Designing a nanobody against a TonB C-terminal domain

This site, a run of beta strands and nearby loops, mixes greasy side chains with polar groups and charges of both signs. A binder must cover enough surface to hold on without stripping water from groups that it cannot offer a partner. The target is the TonB C-terminal domain-containing protein of Chondromyces crocatus, possibly just one domain of it. All structures and outcomes here are computed, and none has been tested by experiment.

Target sequence: MTGDVPKIDQKLAKLTDKIATCIADHGGLSAKSATLKLQFLVRTTGRAESVEIASKKSISDEAAQCVRTLLKGRSVGTPSDDPTGVTLTITLKPR

Starting nanobody: DVQLVESGGGLVQPGGSLRLSCAASESSFNNYIMAWYRQGPGEQRELVAVITSSGTPHYADSVKGRFTISRDNAKNMVYLLMSNLRPEDTAVYYCNRLWEDPWGQGTQVTVSS

Predicted starting complex, target first:
């Protein structure tokens, strides 16, 4: 993996409750599992930029946009290279 | 699965120009941030340029002002126009969906004085 953001897992873990709220507020989950793939860039600021929804399965457009908005501008850690690209795959299960 | 095929590399003198092309096998390409990477002899693969799904480019400092990334979503193509080439630009160039499998074979660019 070229282009690493060493503390990204710790930073994203703090968003778990907010991601769950995005899902709940916008229709919840209607399937056994759902996936959301996002991509973004991290520059020297350490913040997520150019956040894109690359694909989704079993998630509403509104819920996906809610999660995208949570990530825009979020501090995700200092990247190893400028710019660094990140692909984030979120797997969601009903509970 | 997506297939990525790079082309357009070759041998060029310093100061010269080349245009690299990347063909993607699927229209799902349209939603992805796409990037060009390069790997020089004995070096790690490094990011050169990225372009968002809407066409906004970003560049590594080492190529800023000399390279231009672009895309044609209707044709599932990404391009890298390289100008004012230097010997240190010698590398195998790869396009990719932001460091995600699969990778193509790459295309060799050699800049020789």
């Amino acid at each position: 993996m070229t282009g690493d953001v060493p503390k990204i897992d710790q930073k994203l873990a703090k968003l778990t409750d907010k991601i769950a709220t995005c899902i709940a507020d916008h229709g919840g989950l209607s399937a056994k599992s759902a996936t959301l793939k996002l991509q973004f860039l991290v520059r020297t600021t350490g913040r997520a930029e150019s956040v894109e929804i690359a694909s989704k399965k079993s998630i509403s457009d509104e819920a996906a946009q809610c999660v995208r908005t949570l990530l825009k501008g979020r501090s995700v850690g200092t990247p190893s290279d400028d710019p660094t690209g990140v692909t984030l795959t979120i797997t969601l299960k009903p509970r | 699965d997506v297939q990525l095929v790079e082309s357009g590399g070759g041998l060029v003198q310093p100061g010269g120009s080349l245009r690299l092309s990347c063909a993607a096998s699927e229209s799902s390409f349209n939603n992805y941030i796409m990037a060009w990477y390069r790997q020089g002899p004995g070096e790690q693969r490094e990011l050169v340029a990225v372009i968002t799904s809407s066409g906004t480019p970003h560049y590594a400092d080492s190529v800023k002002g000399r390279f231009t990334i672009s895309r044609d979503n209707a044709k599932n193509m990404v391009y890298l126009l390289m100008s004012n080439l230097r010997p240190e630009d010698t590398a195998v160039y790869y396009c990719n969906r932001l460091w995600e499998d699969p990778w193509g074979q790459g295309t060799q660019v050699t800049v020789s004085s």

Residues are numbered sequentially along each chain, with no antibody scheme. Each design is built from the best so far, the incumbent, and compared with it.

1. Should we worry about Y32R/S53H? Yes, binding is predicted to worsen. In the starting binder, CDR1's Tyr32 rests on target Gln39 and Ala54, and CDR2's Ser53 hydrogen-bonds to target Glu52. The variant has no reliable pose, so neither change can be singled out.

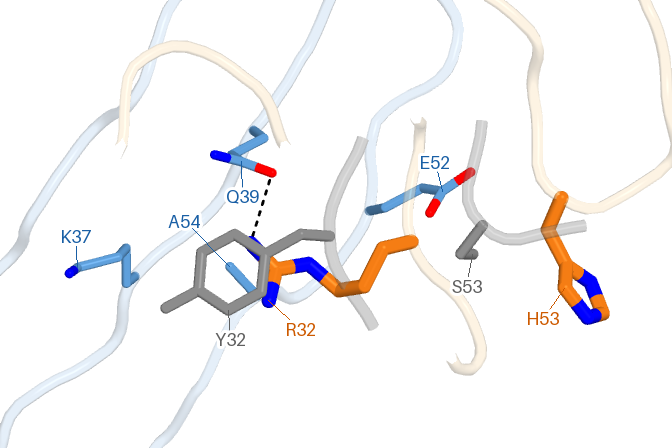
Y32R/S53H near target Gln39, Glu52 and Ala54, with old side chains gray, new ones orange and target residues blue. The close-ups each come from a single predicted structure, whose polar contacts are dashed; only those that persist from model to model count as bonds in the text.

2. Does I33P/V50M help, or is it a liability? It is a predicted liability, with no dependable pose. Binder Ile33 makes a backbone hydrogen bond to target Gln39, and binder Val50 touches target Leu41. Proline lacks an amide hydrogen and may disrupt that bond, though methionine could also be responsible.

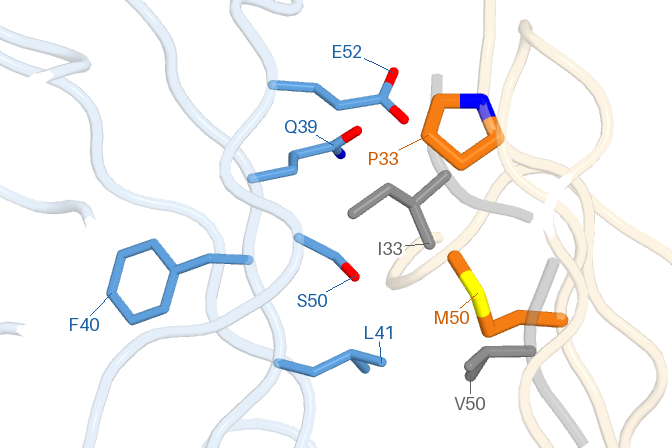
I33P/V50M near target Gln39, Leu41 and Glu52.

3. Does I33F/R97S show enhanced affinity? Yes, the predicted gain is large, and it becomes the incumbent. Binder Phe33 keeps isoleucine's contacts with target Gln39 and Glu52 and extends across Phe40, Leu41 and Ser50. In CDR3, Ser97 still hydrogen-bonds to target Gln39 but removes a positive charge near Lys37. Broader packing and reduced repulsion may both contribute.

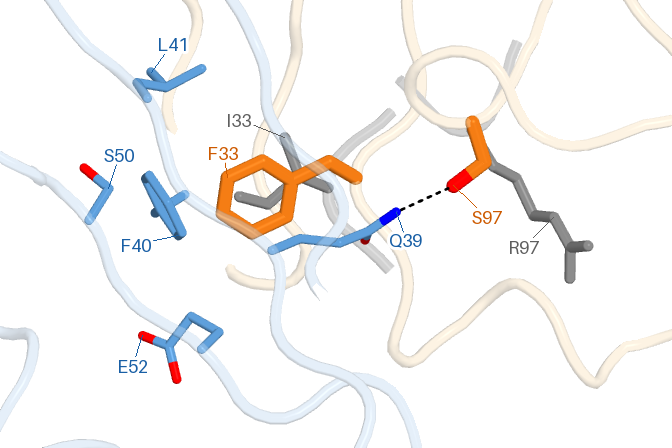
I33F/R97S with target Gln39, Phe40, Leu41, Ser50 and Glu52.

4. Might L98Y/W99Y harm binding? Yes, the model expects weaker binding. Binder Tyr98 keeps the backbone bond to target Thr87 but loses leucine's contacts with Gln39 and Val86. Binder Tyr99 reaches target Lys37, while binder Glu100 loses its salt bridge to that lysine. The rings may fit this stretch poorly.

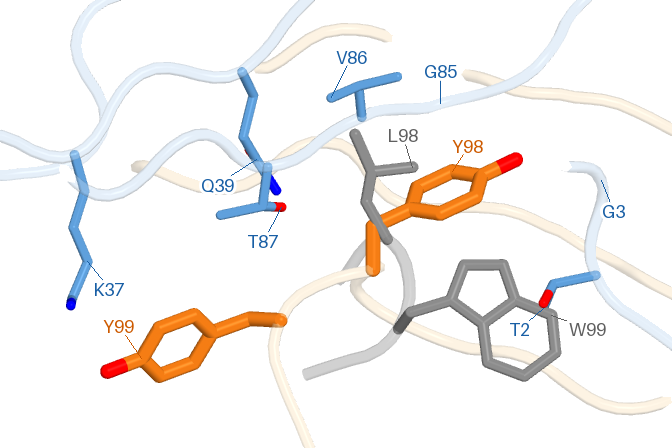
L98Y/W99Y with target Lys37, Gln39, Val86 and Thr87.

5. Is W99G/E100L an asset or a liability? It improves predicted binding and is carried forward. Binder Trp99 only grazes the target, so glycine sacrifices little contact. Binder Leu100 trades the salt bridge with target Lys37 for packing against Thr87. Exposed salt bridges compete with water, which may make the trade worthwhile.

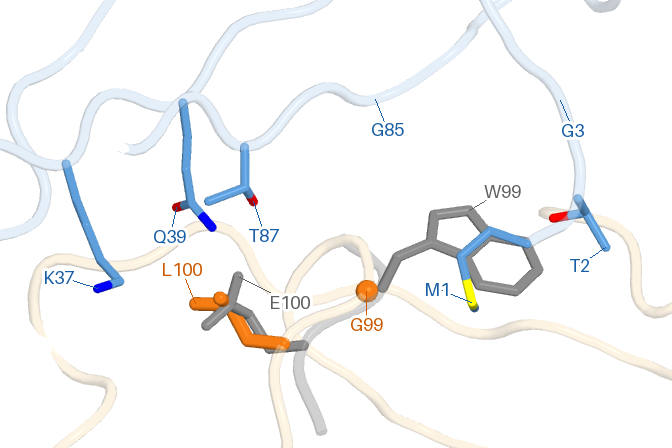
W99G/E100L with target Thr2, Lys37, Gly85 and Thr87.

6. Does F33R/S97R bind more tightly than the incumbent? No, predicted affinity falls sharply, and no pose is trustworthy. The binder gives up its ring over target Phe40 and Leu41 and the serine that bonds to Gln39. Arginine at binder position 33 is the likelier culprit, since the starting design holds a pose with Arg97.

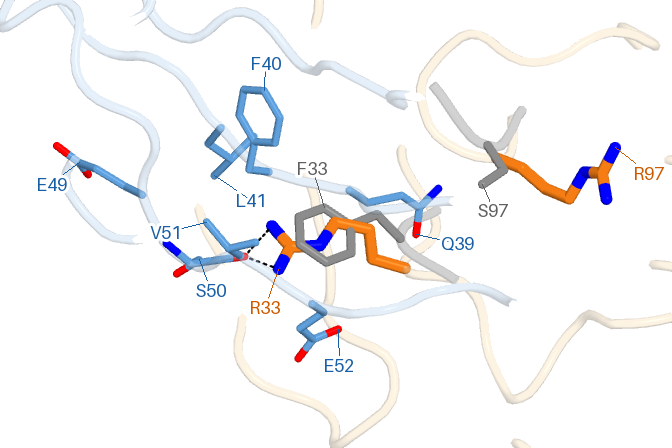
F33R/S97R near target Gln39, Phe40, Leu41 and Glu52.

7. Is L98E/L100R cause for concern? Yes, binding is predicted to be far worse. Binder Glu98 gains a salt bridge to target Lys37 but loses leucine's packing on Gln39 and Gly85 and its backbone bond to Thr87. Binder Arg100 leaves target Thr87 and brings positive charge near Lys37. Lost packing and repulsion probably outweigh the new bridge.

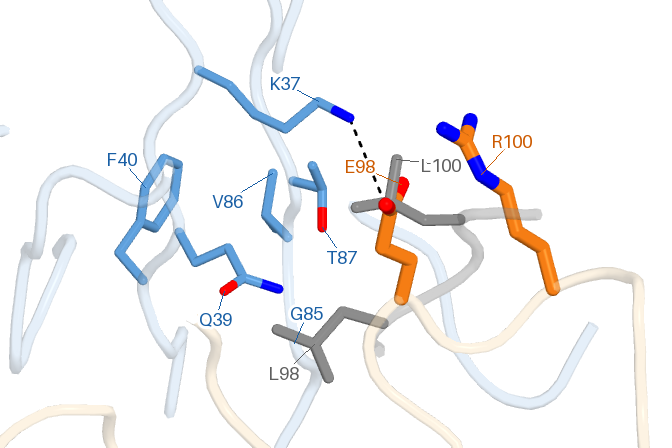
L98E/L100R with target Lys37, Gln39, Gly85 and Thr87.

8. Does F33G/S53K help or hinder? It hinders modelled binding. Binder Gly33 retains the backbone bond to target Gln39 but none of the ring's packing. Binder Lys53 bonds to target Glu52 and the backbone of Ile53, where serine hardly made contact. These polar gains apparently cannot replace the covered surface.

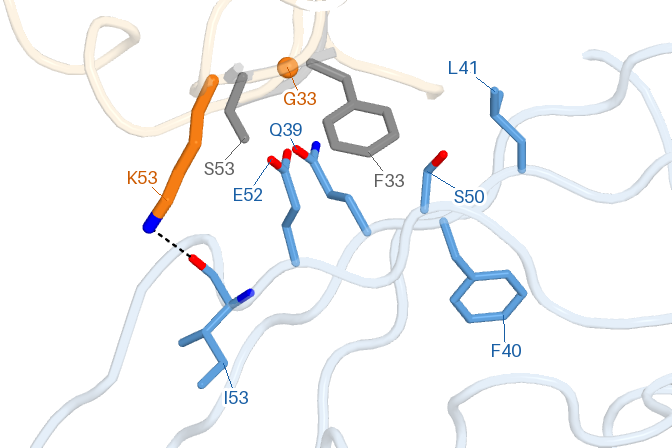
F33G/S53K with target Gln39, Leu41, Glu52 and Ile53.

9. Does G99W/D101E raise affinity? No, it lowers predicted affinity. Binder Trp99 merely brushes target Thr2, and neither acid at binder position 101 makes lasting contact. Binder Tyr32 slips off target Gln39 while other contacts form, leaving no clear explanation.

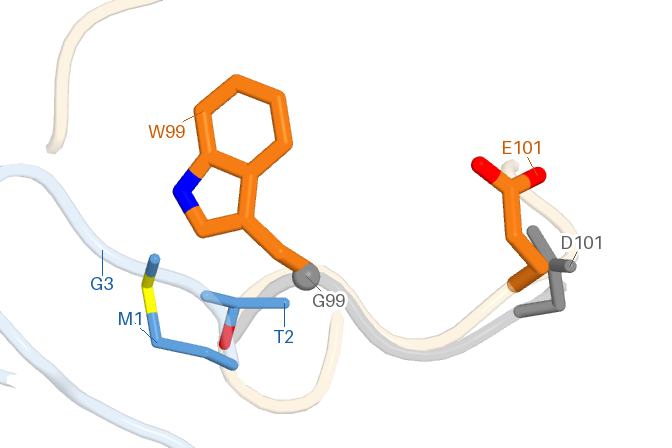
G99W/D101E with target Met1, Thr2 and Gly3.

10. Could H58L/S97R spoil binding? No, it is predicted to enhance it, and this becomes the incumbent. In CDR2, Leu58 keeps histidine's contact with target Leu41 and adds Pro83 and Thr84, a largely nonpolar patch that plausibly suits leucine. Binder Arg97 bonds to target Gln39 through its backbone. The binder also gains contacts from Leu47 to target Thr84, Thr52 to target Leu41, and Asp61 to target Asp82.

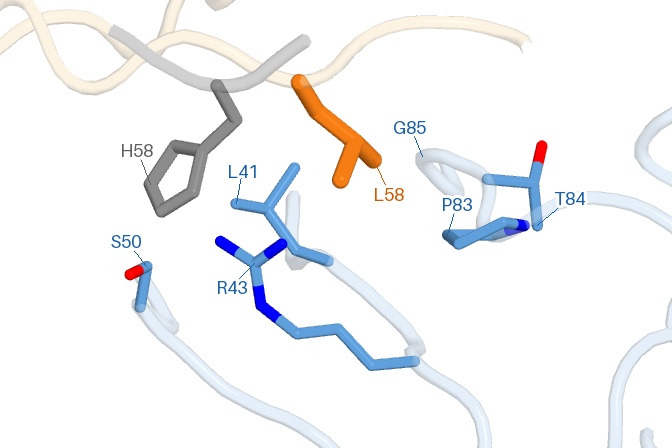
H58L with target Leu41, Pro83 and Thr84.

11. Is Y32F/L58E a gain or a liability? It is a serious predicted liability. Binder Phe32 still rests on target Ala54 but lacks the hydroxyl for tyrosine's bond to Ser55. Binder Glu58 forms a salt bridge with target Arg43 while leaving Pro83 and Thr84. Again, a new ion pair seems poor compensation.

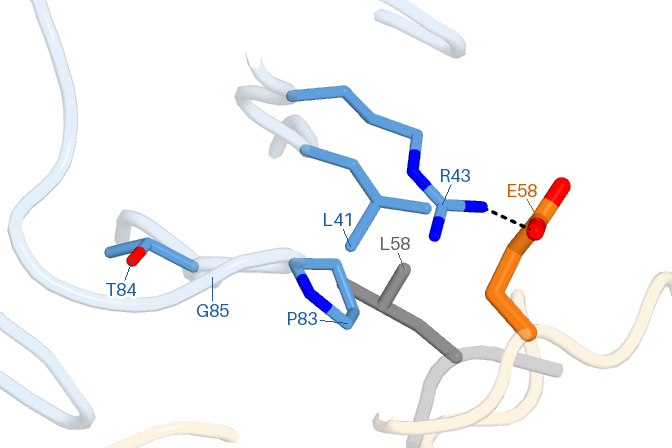
L58E with target Leu41, Arg43, Pro83 and Thr84.

12. Does T56S/L58P outdo the incumbent? No, computed affinity is much diminished. Binder Thr56 has only a glancing contact with target Leu41 to lose. Binder Pro58 touches target Leu41 and Pro83 but misses Thr84, and binder Asp61 leaves target Asp82. Proline's short reach and constrained backbone may both matter.

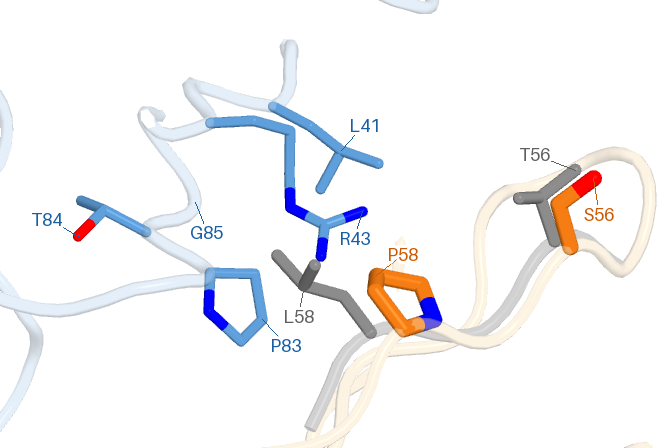
T56S/L58P with target Leu41, Pro83 and Thr84.

13. Should L58A/G99W worry us? Yes, the predicted loss is large. Binder Ala58 reaches only target Pro83, abandoning Leu41 and Thr84, while binder Trp99 finds no steady partner. Alanine looks too small for the patch, though tryptophan may add its own cost.

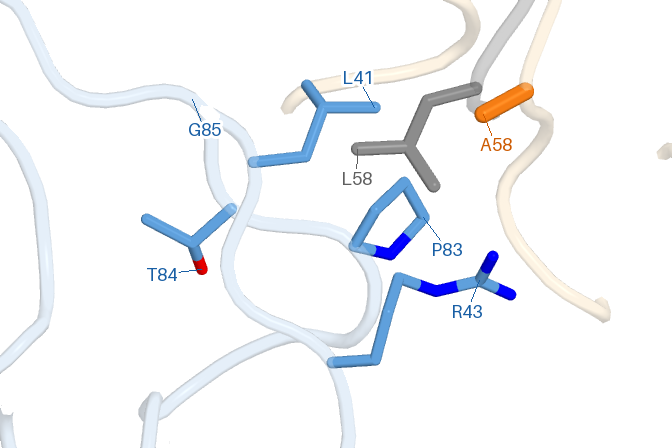
L58A with target Leu41, Pro83 and Thr84.

14. Does N31W/L58V improve binding or impair it? It impairs predicted binding greatly. In CDR1, Trp31 touches target Ala54, just as asparagine does. Binder Val58 keeps target Leu41 and Pro83 and adds Arg43, but both it and binder Leu47 leave target Thr84. Shape appears to matter as well as hydrophobicity.

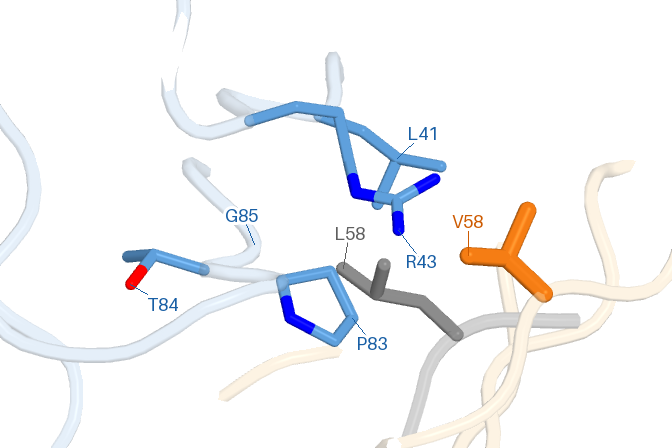
L58V with target Leu41, Arg43, Pro83 and Thr84.

15. Is affinity enhanced by N31Y/T52N? No, it is predicted to drop steeply. Binder Tyr31 only skims the target around Ala54. Binder Asn52 swaps threonine's packing on target Leu41 for a hydrogen bond to Glu52, and binder Leu47 and Leu58 lose target Thr84. The swap may loosen neighbouring packing.

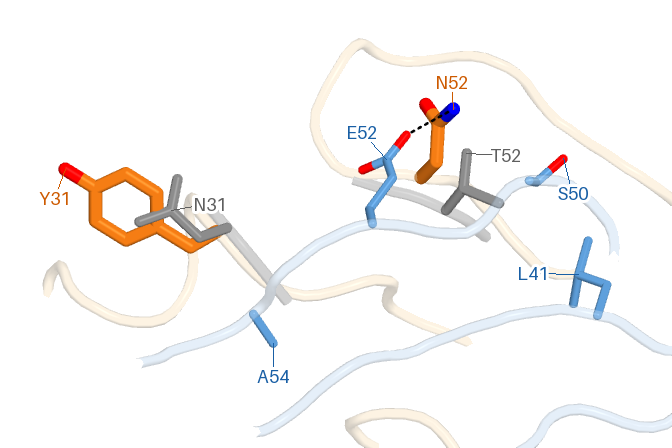
N31Y/T52N with target Leu41, Glu52 and Ala54.

16. Does N31S/R97D put binding at risk? Yes, the model predicts much weaker binding. Binder Ser31 replaces packing on target Ala54 with a bond to its backbone, and binder Asp97 still bonds to target Gln39. However, the pose shifts, and binder Tyr32, Leu47 and Thr52 lose contacts, which may explain the decline.

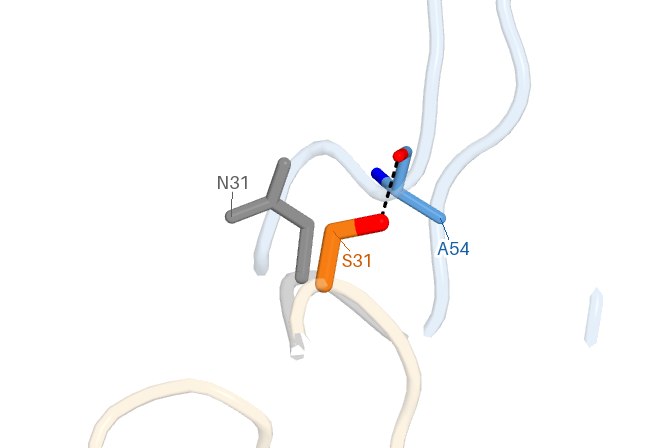
N31S with target Ala54.

17. Is T52S/S53G a benefit or a liability? It is a major liability in the prediction. Neither new binder residue holds a contact, whereas threonine lies against target Leu41. Binder Phe33 also loses target Phe40, and binder Leu58 loses target Thr84. Threonine's methyl group may help seat the surrounding interface.

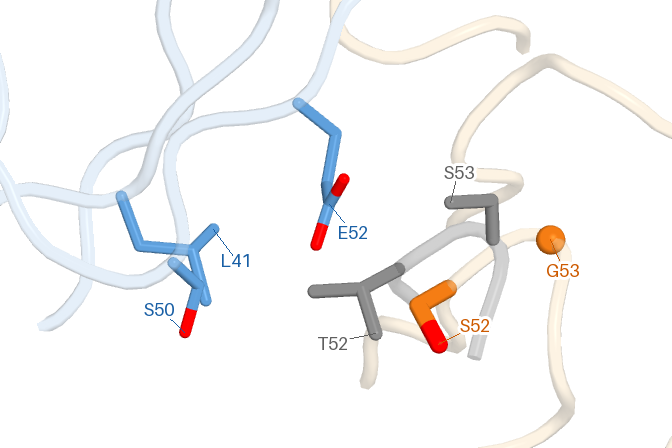
T52S/S53G with target Leu41, Ser50 and Glu52.

18. Does L58H/L100E strengthen binding? No, modelled affinity is far lower. Both changes restore starting residues. Binder Glu100 keeps its packing on target Lys37 and Thr87 and adds the Lys37 salt bridge, but binder His58 retains only target Leu41. Binder Phe33 and Thr52 both leave target Leu41, so lost packing probably dominates.

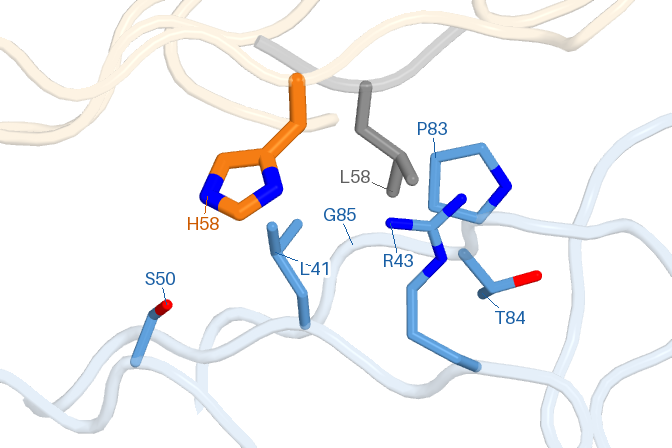
L58H with target Leu41, Pro83 and Thr84.

19. Need we worry about F33E/L58Q? Yes, predicted binding is far worse, with no credible pose. Polar side chains replace both of the binder's large hydrophobic contacts with target Leu41. Glutamate might also be repelled by target Glu52.

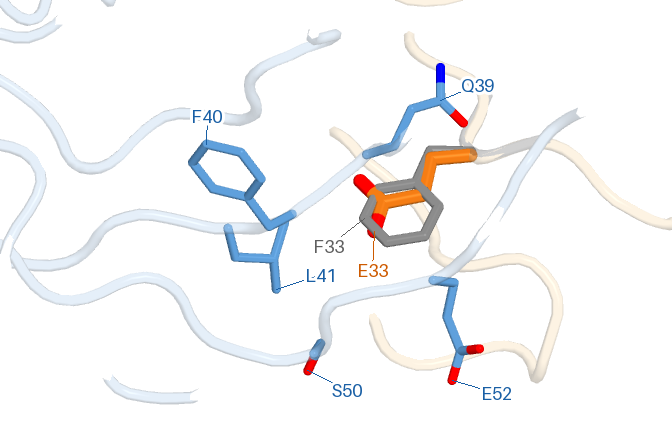
F33E laid onto the earlier design's pose, with target Gln39, Phe40, Leu41 and Glu52.

The best overall is design 10, which carries I33F/H58L/W99G/E100L, with binder position 97 back to arginine. It is predicted to bind far better than the start, with a confidently modelled interface.

Final nanobody: DVQLVESGGGLVQPGGSLRLSCAASESSFNNYFMAWYRQGPGEQRELVAVITSSGTPLYADSVKGRFTISRDNAKNMVYLLMSNLRPEDTAVYYCNRLGLDPWGQGTQVTVSS

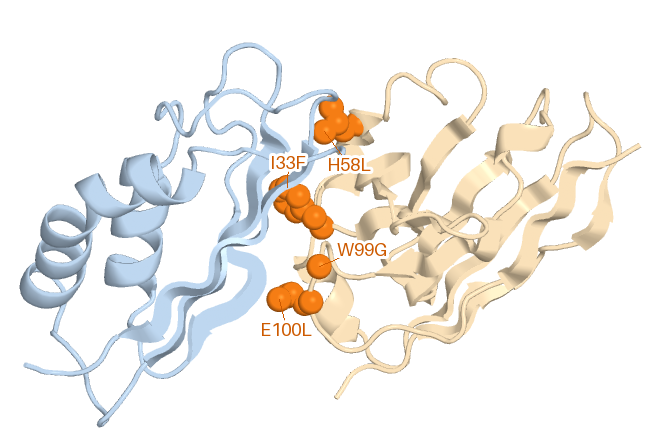
The final complex, with the target pale blue, the binder pale orange and side chains that differ from the start as orange spheres.

What does this target want? Changes always come in pairs here, so individual preferences are inferred. The predictions favor hydrophobic cover around target Leu41: an aromatic ring at binder position 33, leucine at 58 reaching target Pro83 and Thr84, and support from binder Leu47, Val50 and Thr52. They favor keeping binder Tyr32 against target Ala54 and Ser55. In CDR3 they favor leucines at 98 and 100 beside target Thr87, and glycine at 99, while 97 can be arginine or serine. Backbone hydrogen bonds from the binder to target Gln39 and Thr87 accompany this packing.

The predictions argue against small or polar replacements at binder positions 33 and 58, proline at either, and bulky rings at 31 or 99. They also discourage giving up packing to gain a salt bridge with target Lys37 or Arg43.